Refining an antibody Fv against a Fic family protein

A tryptophan one residue from the C-terminus was the landmark of this site, a broad aromatic surface at the end of a helix, with an exposed loop alongside. It belonged to the target, a Fic family protein from Pseudomonadota, possibly a single domain of the full protein. All complexes here were modeled, and every binding outcome is a prediction drawn from those models rather than a measurement.

Target sequence: MDFSSPLRRCAAAPQIPRLLDVFERDCLAKYMPCRPDLDENLIRAIAVTHVEFILIHPFREGNGRLSRLLADVMAVQAGYVPLDYSSWERNKEAYFAAINQGLNCNYEPMEYWVRQALWT

Starting Fv: VH: QVQLVQSGAEVKKPGSSVKVSCKASGGSFSNSIISWVRQAPGQGLEWMGGILTLSGITNYAQKFQGRVTITADESTSTAYMELSSLRSEDTAVYYCARKQRGNKDDEDDDEVPKGIWGQGTTVTVSS VL: QSALTQPASVSASPGQSITISCTGTSSDILFMELVSWYQQHPGKAPKLLIFDNSIRPSGVSHRFSGSKSGNTASLTISGLQAEDEADYYCSSLGASGHRVFGTGTKVTVL

Structure prediction before any mutation:
Amino acid sequence: MDFSSPLRRCAAAPQIPRLLDVFERDCLAKYMPCRPDLDENLIRAIAVTHVEFILIHPFREGNGRLSRLLADVMAVQAGYVPLDYSSWERNKEAYFAAINQGLNCNYEPMEYWVRQALWT
Amino acid sequence: QVQLVQSGAEVKKPGSSVKVSCKASGGSFSNSIISWVRQAPGQGLEWMGGILTLSGITNYAQKFQGRVTITADESTSTAYMELSSLRSEDTAVYYCARKQRGNKDDEDDDEVPKGIWGQGTTVTVSS
Amino acid sequence: QSALTQPASVSASPGQSITISCTGTSSDILFMELVSWYQQHPGKAPKLLIFDNSIRPSGVSHRFSGSKSGNTASLTISGLQAEDEADYYCSSLGASGHRVFGTGTKVTVL
């Protein structure tokens, strides 16, 4: 399921290359590889990375699947297991609200959903 | 069909340790979260911690940090909870509970019921 | 220590409906997004009644319903029966990722 579809905000196509450069610098280079010594911040790293990728929305389709694949890679690199997204699917409205909170750099709501996917 | 079977009741002296086992029967242990919850006589439920069975990563309640060790052995489908430096207030029934995650060897679709609990293990700490 | 607050006891006659509240403290309000409810008869392990605030697992009676408004979750038992006499607990993940149980409610059927 592409969780990014109901979102009304996508980056304009000309901005995408620059936004991906910022994303690589500020998320991927900062948080990855997710090593066990990053465990205290893993949930934050996944939440920020997941939200920022979705907000960029760089592809016509598959952005939700790619963002979840990236989250799973981060969890496994840190020694965890792939996330269980079933609670996100059952609670889509709150999940999308958590994505939108990233517009104000508030990642705490998404951290909650990452914790649910990891530990419940 | 799927069950969690815990080890039998134990009587312990203060200062000793106890190790309770929790075996999944019916082949549903892999990629699970096993949680340990205790209940003192006449008291409510108290979460002690949990383990991701595939990776072995644990999360412990602060109250038990330093005294509790939770482990899992995928080869025997068994989780363990060990509580050290026992005191009389550790007298309780200790439960394990399991949530199955993600990819399942049954593969068909249908889900193992969520929230499966063991029968409980009574630990009595008395001098 | 953070806890989800429940009334200590609730009683009603057979056939009536009761509602049990579960409220997070101010420091833990953010983890009240998804709540589970458990039923426990004396001497037995808890049984899951509700997860994700309002979803019943298969095999759980439709007499049990859950809801959430703000930082308060509620379990409603309609058509109260003698076998509903038990202890009831709410639960959720706390802000630190630790699971928290409510204080528990003893339901008595008069």

Binder residues are marked HC or LC for the heavy or light chain, and unmarked residues belong to the target. Numbering is sequential along each chain, not an antibody scheme. Each step was compared with the parent, the best design up to that point.

In the starting model, HC I33, HC L52 and HC N59 surrounded the tryptophan, W119, while CDR-H2 also lay along G79, Y80 and V81. From CDR-H3, HC K99 held the terminal T120 and HC R101 hydrogen-bonded to the backbone of P82 and A117. The light chain covered the helix from Y112 to Q116, and LC D52 formed a salt bridge with R90.

The first step, LC L93P/S96T, was predicted to be damaging. In CDR-L3, LC L93 had rested against R115, Q116 and T120, and LC S96 had only grazed R115. The variant could not be placed reliably on the target. Proline shortens the side chain and constrains the backbone, which makes it the likelier culprit, but the mutations were not separated.

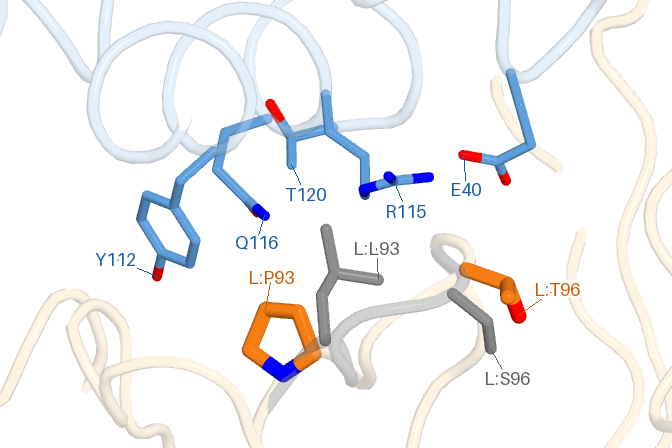
LC L93P/S96T near R115, Q116 and T120, with old side chains in gray, new ones in orange and target residues in blue. Only one of the repeated predictions is pictured each time, with dashes for its possible hydrogen bonds; the text goes by what most predictions agree on, which may be fewer bonds.

HC L52I/LC E33I came next and was disfavored by the calculation. HC L52 had packed against Y80 and W119, and LC E33 against Y112, whereas the variant had no dependable binding mode. Isoleucine branches closer to the backbone than leucine or glutamate, so it may have fitted poorly at either position.

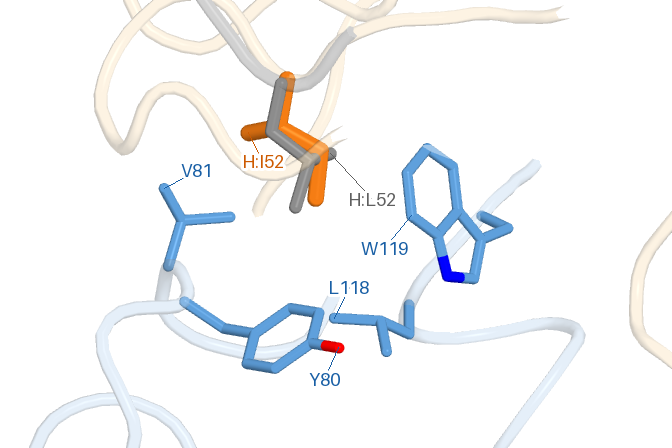
HC L52I laid onto the parent's pose, beside Y80, V81 and W119.

In the third step, HC G102K was expected to enhance affinity greatly. The glycine in CDR-H3 had scarcely reached D84, but the lysine made a hydrogen bond to it through its own backbone. Nearby, HC R101 gained a bond to the T120 backbone. The light chain traded contacts, with LC F31 meeting P109 while LC L34 lost its packing on Y112 and LC A95 its bond to R115. Since glycine also has a backbone, the lysine probably helped indirectly, by restricting the loop's flexibility or bringing positive charge toward an acidic patch. This design became the parent.

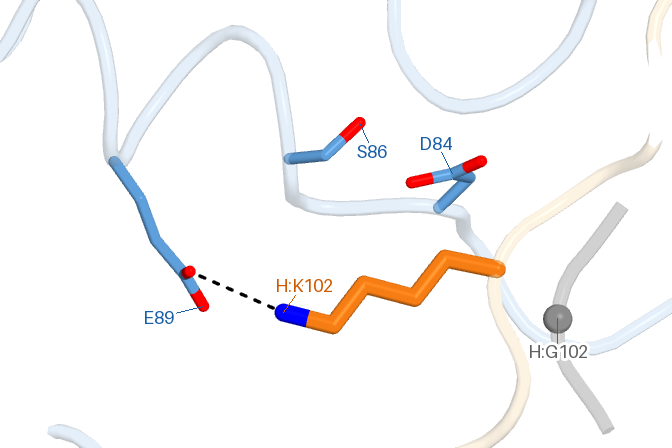
HC G102K with D84, S86 and E89.

HC K102G/LC E33I, the fourth step, was far inferior by the score. It removed the residue bonded to D84 and again replaced the glutamate lying on Y112, and no convincing pose emerged. Undoing the previous gain could account for much of the drop, so the cost of LC E33I itself remained unknown.

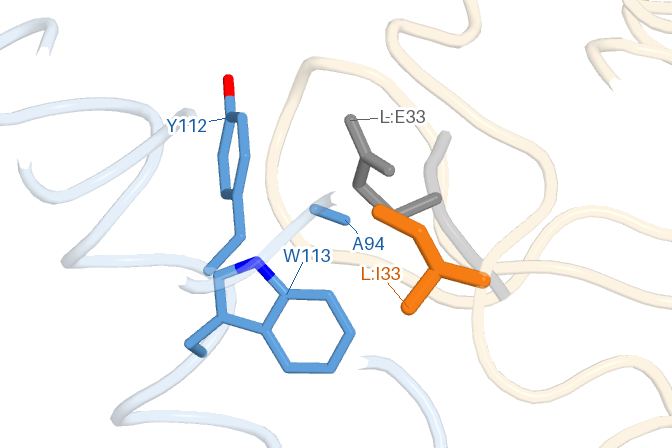
LC E33I with A94, Y112 and W113.

Step five, LC G94A, was predicted to destabilize the complex. The glycine had brushed R115, and the alanine made no lasting contact. Its neighbor LC L93 came away from Q116 and T120, although packing of HC I33 on T120 and LC L34 on Y112 returned, as did the LC A95 bond to R115. The added methyl group apparently shifted CDR-L3, and the outcome suggested that the seating of LC L93 mattered more than the recovered contacts.

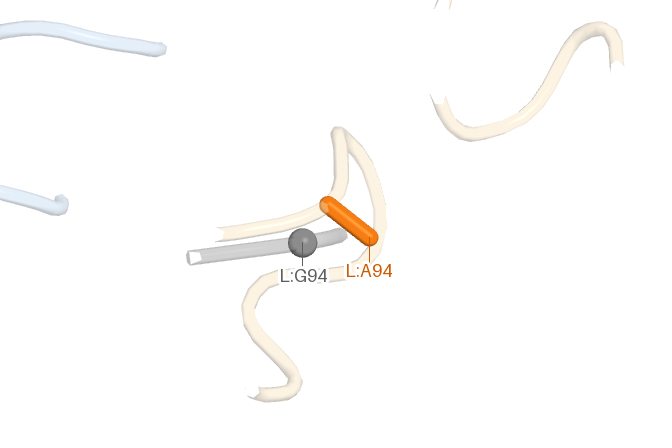
LC G94A, with no target residue near enough to be drawn.

With HC K99T, the sixth step, affinity was expected to fall sharply. The lysine had lain against T120, and with threonine the model found no reliable arrangement. A short, neutral side chain would lack both the reach and the charge to complement a chain terminus. As this mutation was made alone, the loss could be assigned to this position.

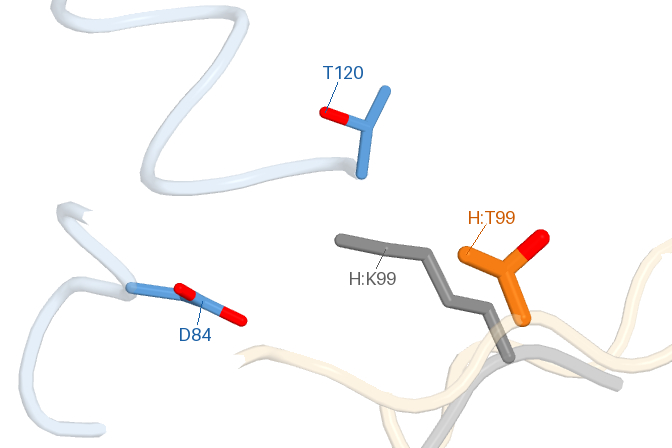
HC K99T laid onto the parent's pose, near D84 and T120.

The calculation strongly disfavored the seventh step, HC N59Y/D109N. HC N59 had flanked W119, while HC D109 had sat close to the like-charged E89. Neutralizing that aspartate should in principle ease repulsion, yet the variant's placement was uncertain. The bulky tyrosine may have crowded W119, though a change in the shape of CDR-H3 could not be excluded.

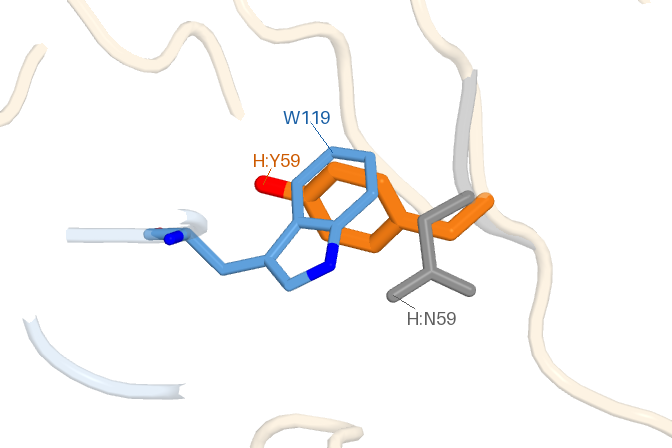
HC N59Y laid onto the parent's pose, next to W119.

Step eight, HC L52V/D105E, was predicted to be severely damaging. HC L52 had been packing on W119, HC D105 had no persistent partner, and the variant gave no trustworthy pose. Both replacements tried at HC 52 were beta-branched, which hinted that leucine's shape suited the tryptophan, but each had come with a second mutation.

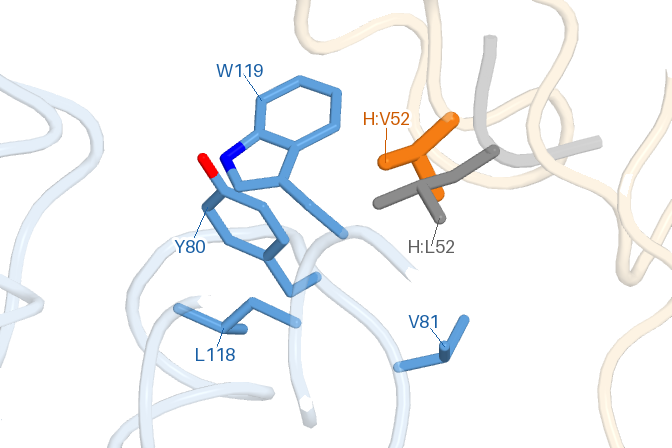
HC L52V among Y80, V81, L118 and W119.

For the ninth step, HC R101L/LC A95V, the prediction was a large loss of stability. The arginine had been hydrogen-bonded to the backbone of P82, A117, L118 and T120, bridging the loop and the helix end, while LC A95 had only skimmed R115. The variant could not be positioned with confidence. Carbonyls at a helix's C-terminal end welcome a positive hydrogen-bond donor, and leucine offers neither charge nor side-chain donors, so losing the arginine was the probable cause.

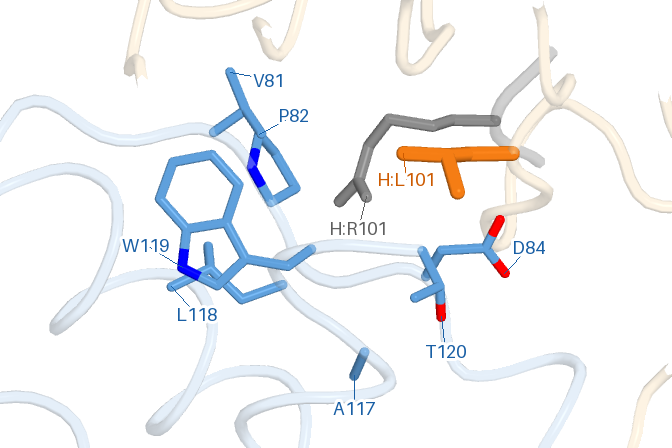
HC R101L laid onto the parent's pose, with P82, A117, L118 and T120.

HC I57R/E111N, in step ten, was predicted to be advantageous. The isoleucine had made only packing contacts, with G79, Y80 and W119. Arginine gave up W119 but stayed on G79 and Y80, added hydrogen bonds to the backbone of P36, A78 and G79, and formed a salt bridge with D39. Its long stem could thus cover the loop while its tip reached polar partners. HC 111 stayed in marginal contact with R90, and LC L34 regained Y112. The contacts pointed to the arginine as the main contributor, though it was not tested alone. Both mutations were carried forward.

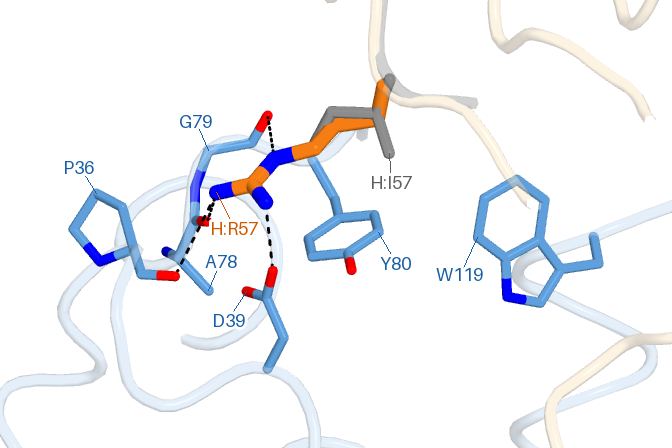
HC I57R with P36, D39, A78, G79 and Y80.

In step eleven, HC K104M/V112D was superior by the score. The lysine had made no stable contact, whereas methionine settled against R68 and Y85. A flexible, uncharged side chain can lie along an arginine stem and an aromatic ring without the repulsion a lysine would meet there. HC 112 had no steady partner before or after, leaving its contribution unclear. The pair passed into the new parent.

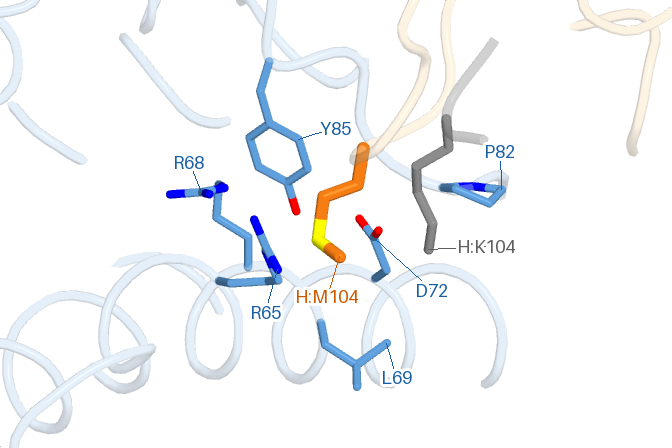
HC K104M with R68, Y85 and their neighbors.

The twelfth step, LC L30G/G97S, was predicted to be tolerated, with no real gain or loss. LC 30 gave up its faint contact with E108 and Y112, while serine at LC 97 packed on R115 and W119, which glycine had hardly reached. Either both effects were small or they canceled, and the parent was retained.

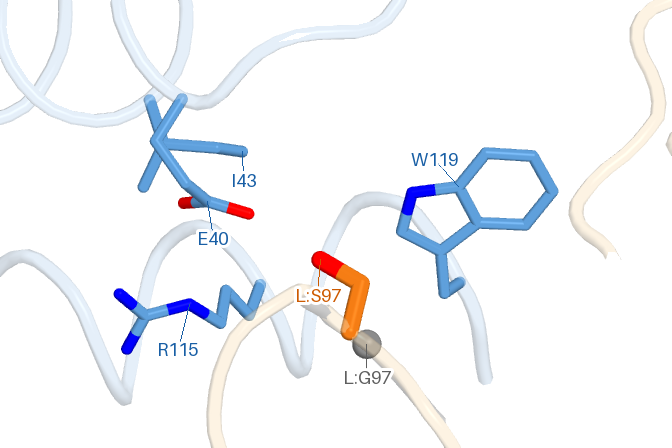
LC G97S with E40, I43, R115 and W119.

HC N103T/E107D, step thirteen, left the expected affinity essentially unchanged. Neither CDR-H3 position engaged the target steadily in either design, consistent with conservative changes at exposed sites. These mutations were not kept.

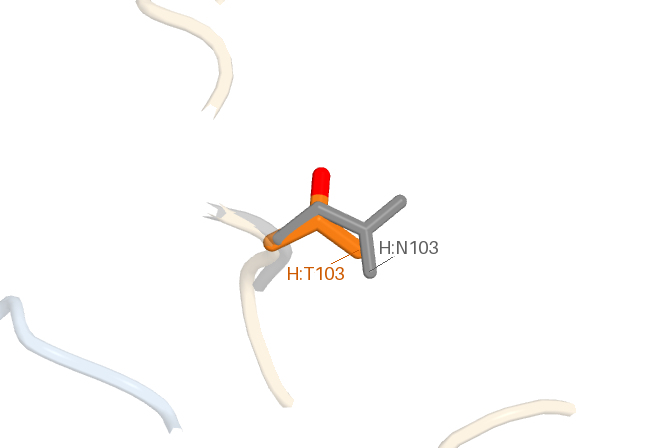
HC N103T, with no target residue within drawing range.

In step fourteen, LC G97N was expected to reduce affinity. Where glycine had just grazed R115 and W119, asparagine packed on both and hydrogen-bonded to R115. The contacts did not explain the loss. Since serine had been accommodated alongside LC L30G, the larger amide may have brought strain or a desolvation cost.

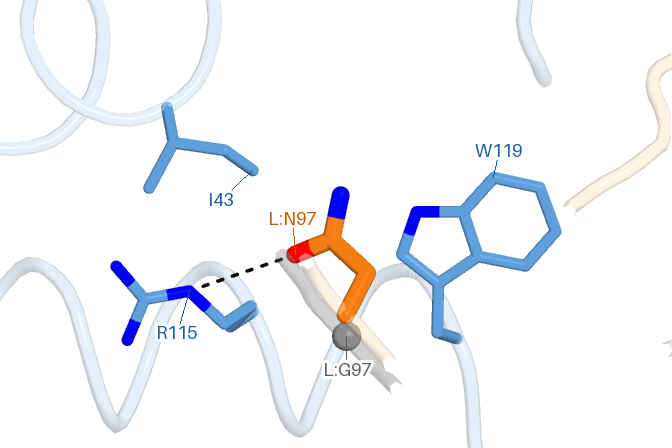
LC G97N with I43, R115 and W119.

The best design overall was therefore the product of step eleven, carrying HC I57R/G102K/K104M/E111N/V112D with the light chain unchanged. It was predicted to bind far better than the starting Fv, and its interface was modeled with confidence.

Final Fv: VH: QVQLVQSGAEVKKPGSSVKVSCKASGGSFSNSIISWVRQAPGQGLEWMGGILTLSGRTNYAQKFQGRVTITADESTSTAYMELSSLRSEDTAVYYCARKQRKNMDDEDDDNDPKGIWGQGTTVTVSS VL: QSALTQPASVSASPGQSITISCTGTSSDILFMELVSWYQQHPGKAPKLLIFDNSIRPSGVSHRFSGSKSGNTASLTISGLQAEDEADYYCSSLGASGHRVFGTGTKVTVL

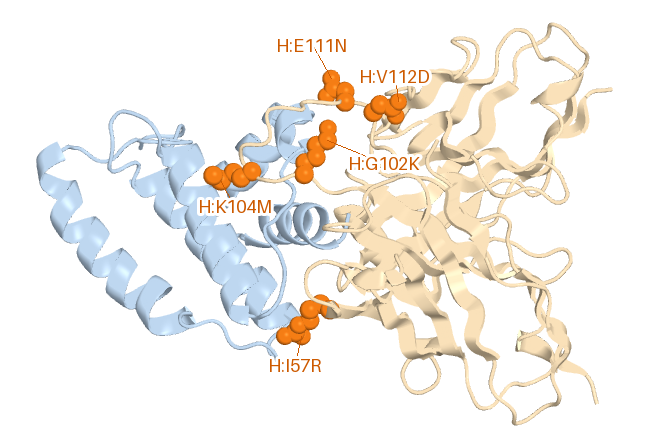
The whole final complex, with the target in pale blue, the binder in pale orange and side chains that differ from the start as orange spheres.

Taken together, the predictions favored a snug surround for W119 and long, positive side chains near the target's exposed backbone and acidic groups. That meant keeping HC I33, HC L52 and HC N59 around the tryptophan, HC K99 against T120 and HC R101 between P82 and the helix end. It also meant lysine at HC 102 beside D84, arginine at HC 57 reaching D39, and uncharged methionine at HC 104 on R68 and Y85. The clearest evidence was for the lysines at HC 99 and HC 102, each tested alone.

On the light chain, the favored design kept LC E33, LC L34 and LC L93 along the Y112 to Q116 helix, and LC D52 paired with R90. The calculations argued against shortening HC K99, putting alanine at LC 94 or putting asparagine at LC 97. Less directly, they disfavored a hydrophobic replacement for HC R101, beta-branching at HC 52, a large aromatic at HC 59 and proline at LC 93.